A nanobody against ferrous iron transport protein A

A phenylalanine, set in a loop near the N terminus with arginines and prolines nearby, marked the site on this target, bacterial ferrous iron transport protein A. The binder was a nanobody, numbered here sequentially along its chain. All structures and outcomes below were computed with a structural model, and none was verified by measurement.

Target sequence: MSRYRYFPLISAPPERKLRIVEVLGGHGLRKRLFDLGFHKGDEIILDARGLLRGPILVRSVSSDTVVAIGRGIAQKIMVEIISDEE

Starting nanobody: QVQLVESGGGLVQAGGSLRLSCAASRSMSDFILVGWYRQAPGKQRELVADILDDGRTHYADSVKGRFTIARDNAKNTAYLQMNSLKPEDTAVYYCNAYEYSSGSGALWGQGTQVTVSS

Each mutant was compared with the parent sequence, meaning the best design up to that point, and only favorable mutants were carried forward.

S101D, in CDR3, was computed to be neutral. The serine had only grazed the target's Y4 and Y6, and the aspartate merely brushed Y4, so the added charge found no partner.

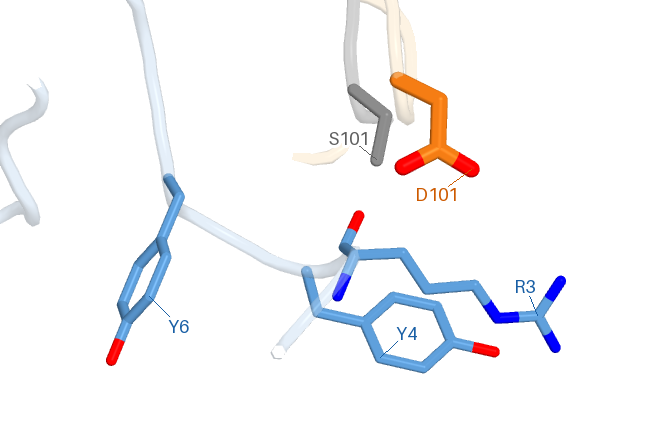
S101D near target R3, Y4 and Y6, with the old side chain gray, the new one orange and target residues blue. Each close-up shows one of several predicted models, with close polar atoms joined by dashes; some don't hold up in repeat predictions, and the text doesn't count them.

D54E in CDR2 with Y98F in CDR3 made no appreciable computed difference. The longer acid lost the salt bridge to target R5, while phenylalanine kept the tyrosine's packing on target F7, A12 and P13. Neither that bridge nor the hydroxyl seemed essential here.

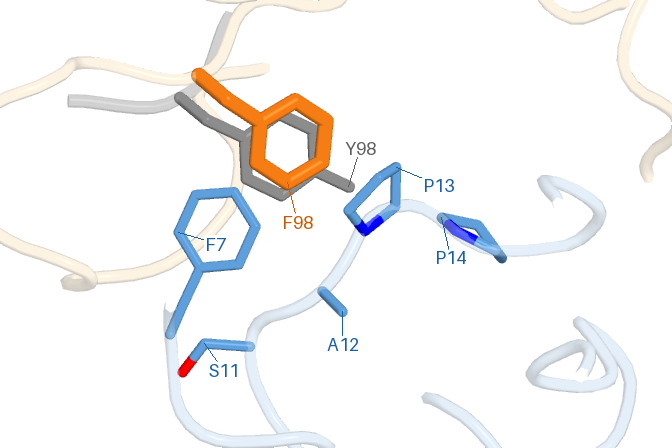
Y98F with target F7, S11, A12, P13 and P14.

The CDR2 pair D50E and D53P was computed to be unfavorable. The aspartates had formed salt bridges, D50 with target R16 and D53 with target R5, and the mutant could not be placed reliably. Glutamate lengthens the acid, while proline removes charge and constrains the backbone; either could have been responsible.

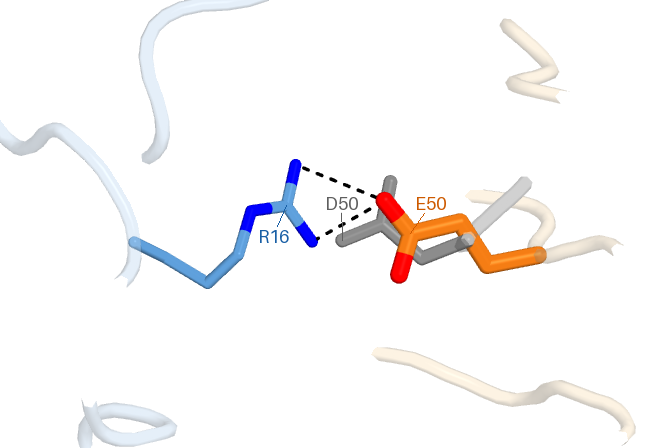
D50E beside target R16.

For D50L with Y98V, the computed outcome was strongly unfavorable, and the model found no convincing complex. Leucine could not pair with the charge of target R16, and valine was probably too short to cover target F7, A12 and P13. Their separate costs remained unknown.

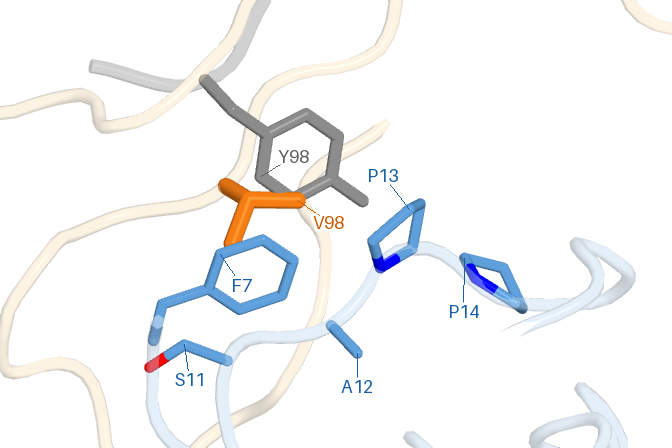
Y98V with target F7, S11, A12, P13 and P14.

L52E, in CDR2, was computed to be favorable. Leucine had made only glancing contact with target I81, whereas glutamate formed salt bridges with target R5 and R16 and a hydrogen bond to target S83. Binder D54 lost its own bridge to R5, but an acid within reach of these arginines apparently outweighed that. This mutant became the parent sequence.

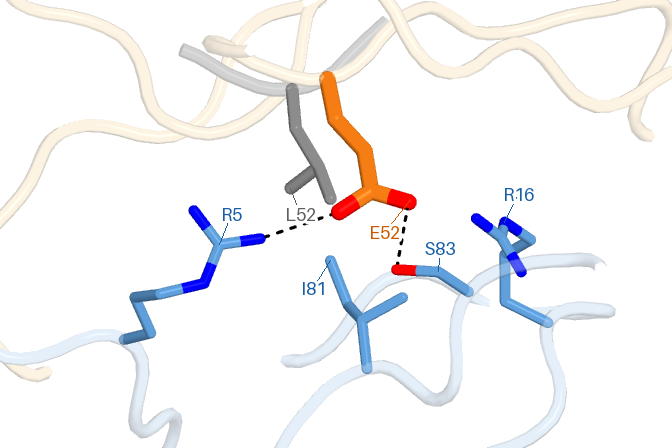
L52E among target R5, R16, I81 and S83.

Combining L33Y in CDR1 with Y100R in CDR3 was computed to be strongly unfavorable. Binder L33 had rested on target P13 and I81, and binder Y100 on target R3. With a bulkier ring at one position and a positive charge at the other, no dependable arrangement emerged.

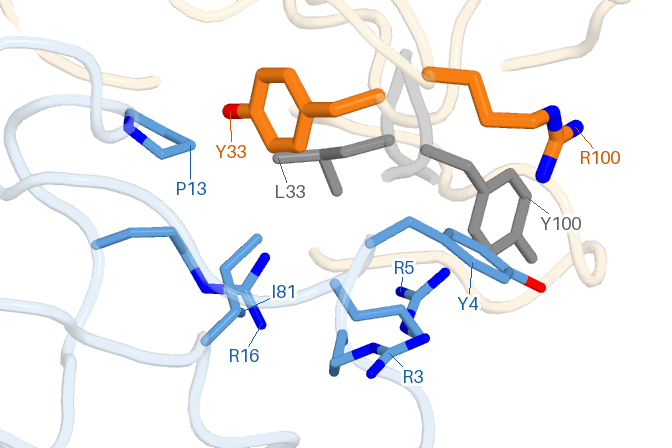
L33Y and Y100R with target R3, Y4, R5, P13, R16 and I81.

L33Y alone was computed to be strongly unfavorable too, again leaving the binder's placement uncertain. The tyrosine was therefore enough to upset this parent sequence, perhaps because its ring did not fit as leucine had against target P13 and I81.

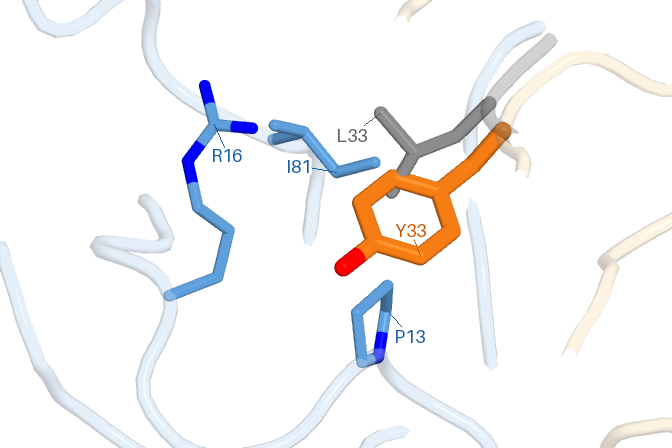
L33Y near target P13, R16 and I81.

The calculation was unfavorable for E52L with Y59K, both in CDR2. Restoring leucine removed the links to target R5, R16 and S83, although binder D54 recovered its bridge to R5. Lysine lost the tyrosine's faint contact with target D84. Since L52E had helped by itself, losing the glutamate was the likelier cause.

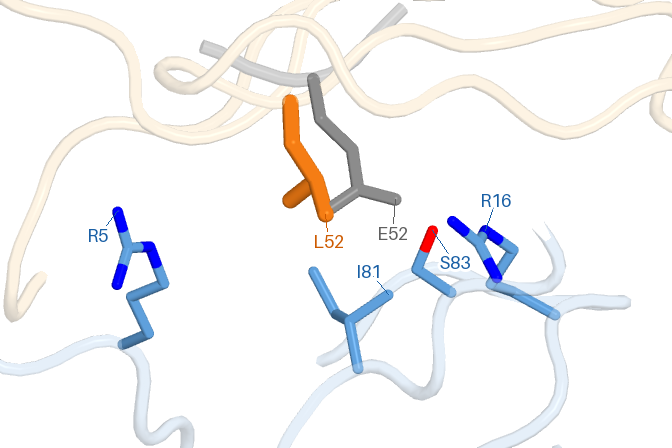
E52L among target R5, R16, I81 and S83.

Y100E with G103W, both in CDR3, came out neutral in the computation. Glutamate added a salt bridge to target R3 and a hydrogen bond to the backbone of target Y4. Tryptophan, however, gave up the glycine's backbone hydrogen bond to target S11 and only skimmed P8 and S11. Gains and losses may have cancelled.

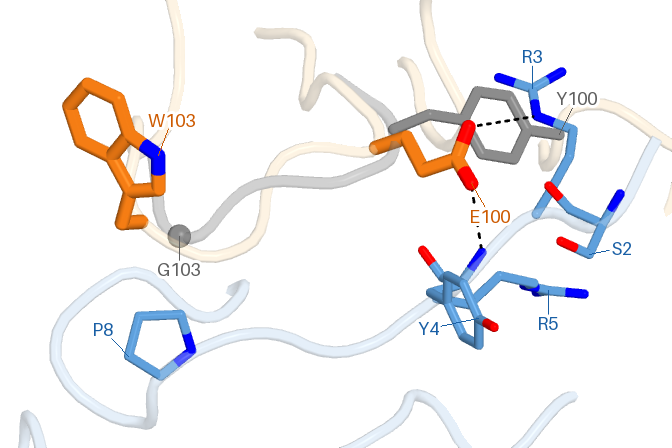
Y100E and G103W with target S2, R3, Y4, R5 and P8.

L33Y together with A106M, in CDR3, was computed to be favorable. The tyrosine now packed on target F7 as well as P13 and I81, and methionine lay against target S11 and P13, where alanine had hardly reached S11. Binder Y98 shifted from target A12 and P13 toward S11, and binder E52 gained packing on I81.

Because L33Y alone had harmed the same parent sequence, the methionine made the difference, possibly by completing a nonpolar surface around P13 that accommodated the ring. A106M was not tested alone. Both changes were carried forward.

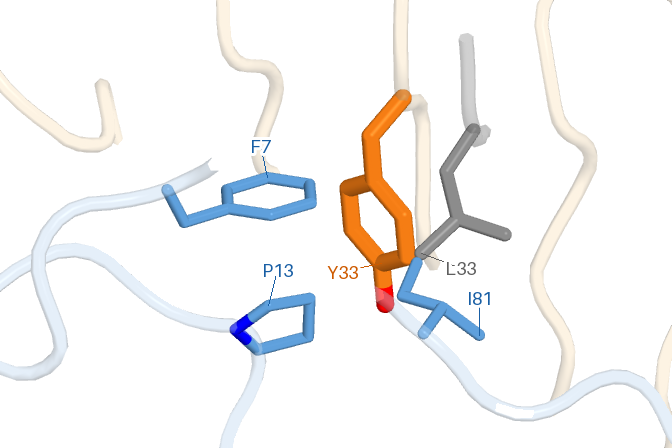
L33Y with target F7, P13 and I81.

A strongly unfavorable result was computed for D53E with R56P, in CDR2. Binder D53 had bridged to target R3 and R5, but glutamate kept only R5. Proline removed an arginine that sat close to the like charge of R5, yet also lost its hydrogen bond to target S83. These lost contacts, or strain from proline in the backbone, could explain the result.

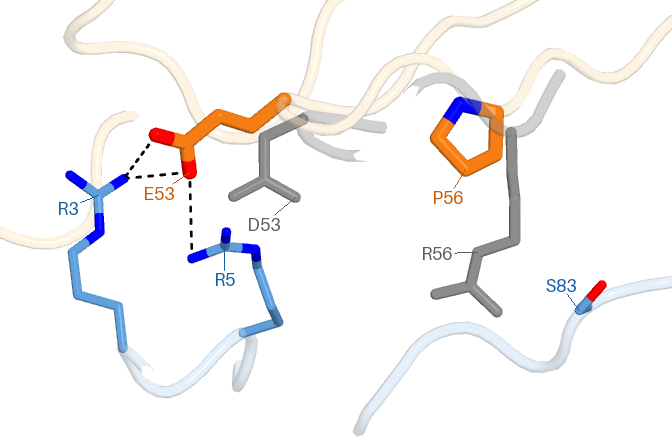
D53E and R56P near target R3, R5 and S83.

E52F with Y100F was computed to be unfavorable. At binder position 100, the ring packed on target Y4 with or without its hydroxyl. At position 52, phenylalanine packed on target R5, F7 and I81 but could not keep the salt bridge to R5. Extra nonpolar contact seemed a poor substitute for charge, though the changes were not separated.

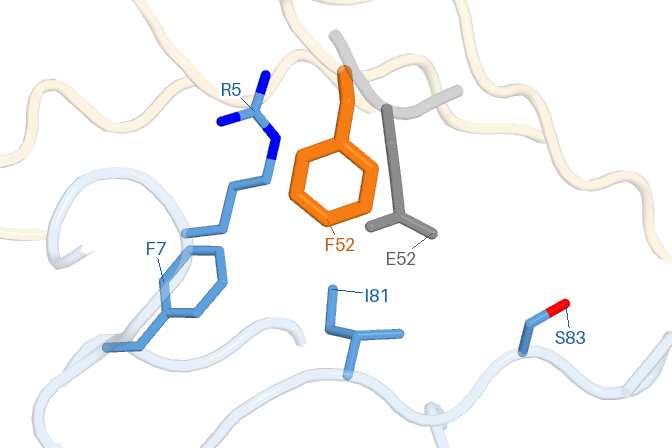
E52F among target R5, F7, I81 and S83.

Y33V was computed to be strongly unfavorable. Tyrosine had spanned target F7, P13 and I81, and with valine the model could not settle on a complex. A short, branched side chain probably left this patch uncovered, whereas leucine and tyrosine could each reach it in a suitable setting.

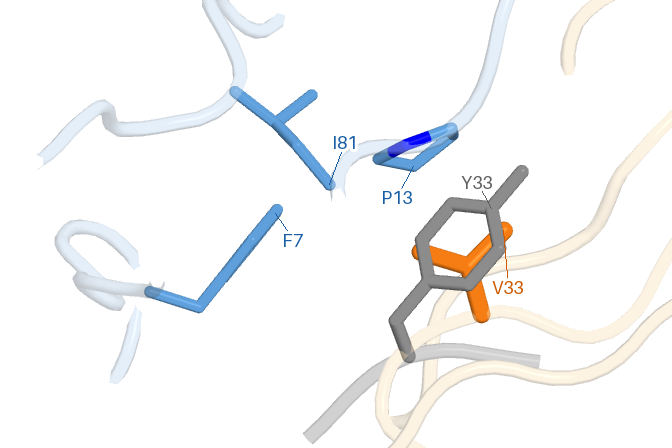
Y33V with target F7, P13 and I81.

For Y98M, the prediction was strongly unfavorable. Methionine kept contact with target F7 and S11 but lost P8. Packing also disappeared between binder Y33 and target F7, binder E52 and target I81, and binder Y100 and target Y4. A flat ring at position 98 appeared to support its neighbors, in keeping with the earlier tolerance of phenylalanine.

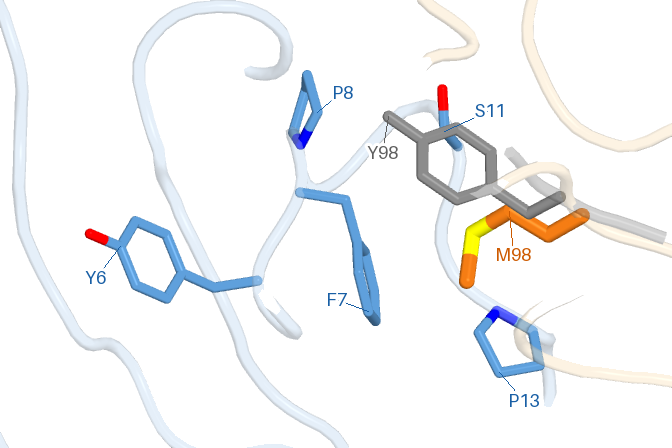
Y98M with target Y6, F7, P8, S11 and P13.

Y100R with S101D was computed to be favorable. Arginine traded the tyrosine's packing on target Y4 for a hydrogen bond to its backbone, despite lying near the positive target R3. Aspartate also hydrogen-bonded to Y4, where serine had held no lasting contact. The acid may have offset the repulsion, but neither change was tested alone on this parent sequence. Both were retained.

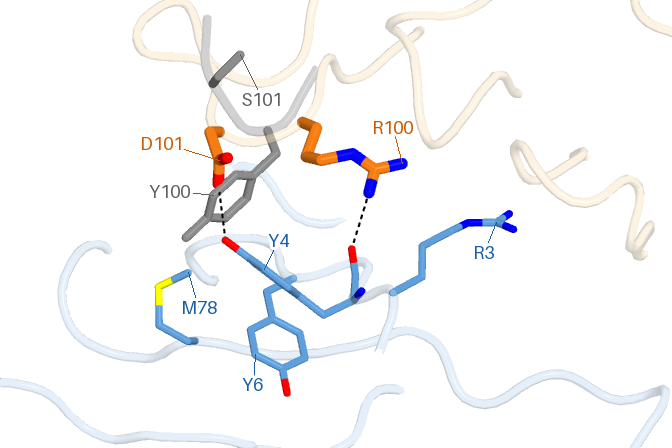
Y100R and S101D with target R3, Y4, Y6 and M78.

F31I in CDR1 with E99D in CDR3 was computed to be neutral. Neither position engaged the target steadily before or after, and a new salt bridge from binder D30 to target R3 brought no evident benefit.

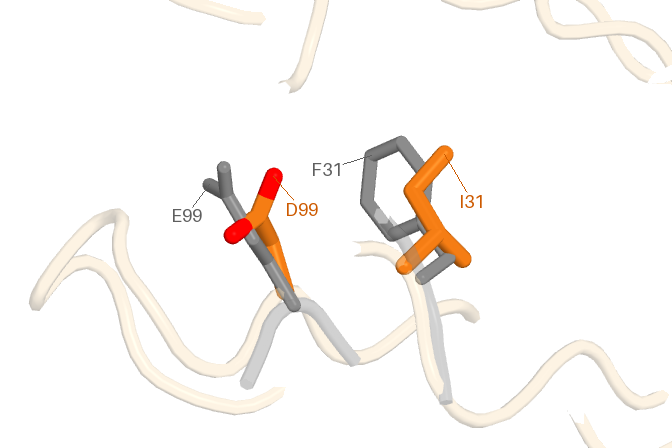
F31I and E99D, with no target residue close enough to be drawn.

The best design carried L33Y, L52E, Y100R, S101D and A106M. It was computed to be much more favorable than the starting nanobody, with moderate confidence in its predicted interface.

Final nanobody: QVQLVESGGGLVQAGGSLRLSCAASRSMSDFIYVGWYRQAPGKQRELVADIEDDGRTHYADSVKGRFTIARDNAKNTAYLQMNSLKPEDTAVYYCNAYERDSGSGMLWGQGTQVTVSS

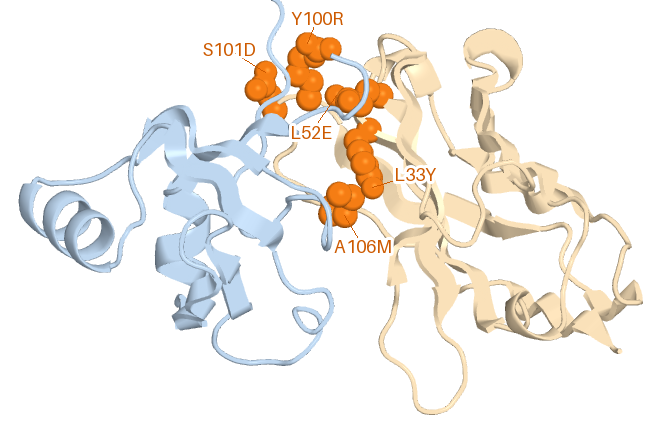
The final complex, with the target pale blue, the binder pale orange and side chains that differ from the start as orange spheres.

Overall, the predictions favored acids facing the target's arginines. Glutamate at binder position 52 had the clearest support and joined D53 and D54 around target R5, while binder D50 paired with target R16. On the patch formed by target F7, P8, S11, P13 and I81, they favored an aromatic ring at binder position 98, and tyrosine at 33 provided that methionine occupied 106. At target Y4, they favored hydrogen bonds from binder R100 and D101 together.

The predictions argued against valine at binder position 33, tyrosine there without M106, and methionine at 98. With less certainty, since these changes came in pairs, they also disfavored nonpolar residues at 52, replacing D50, and proline at 53 or 56.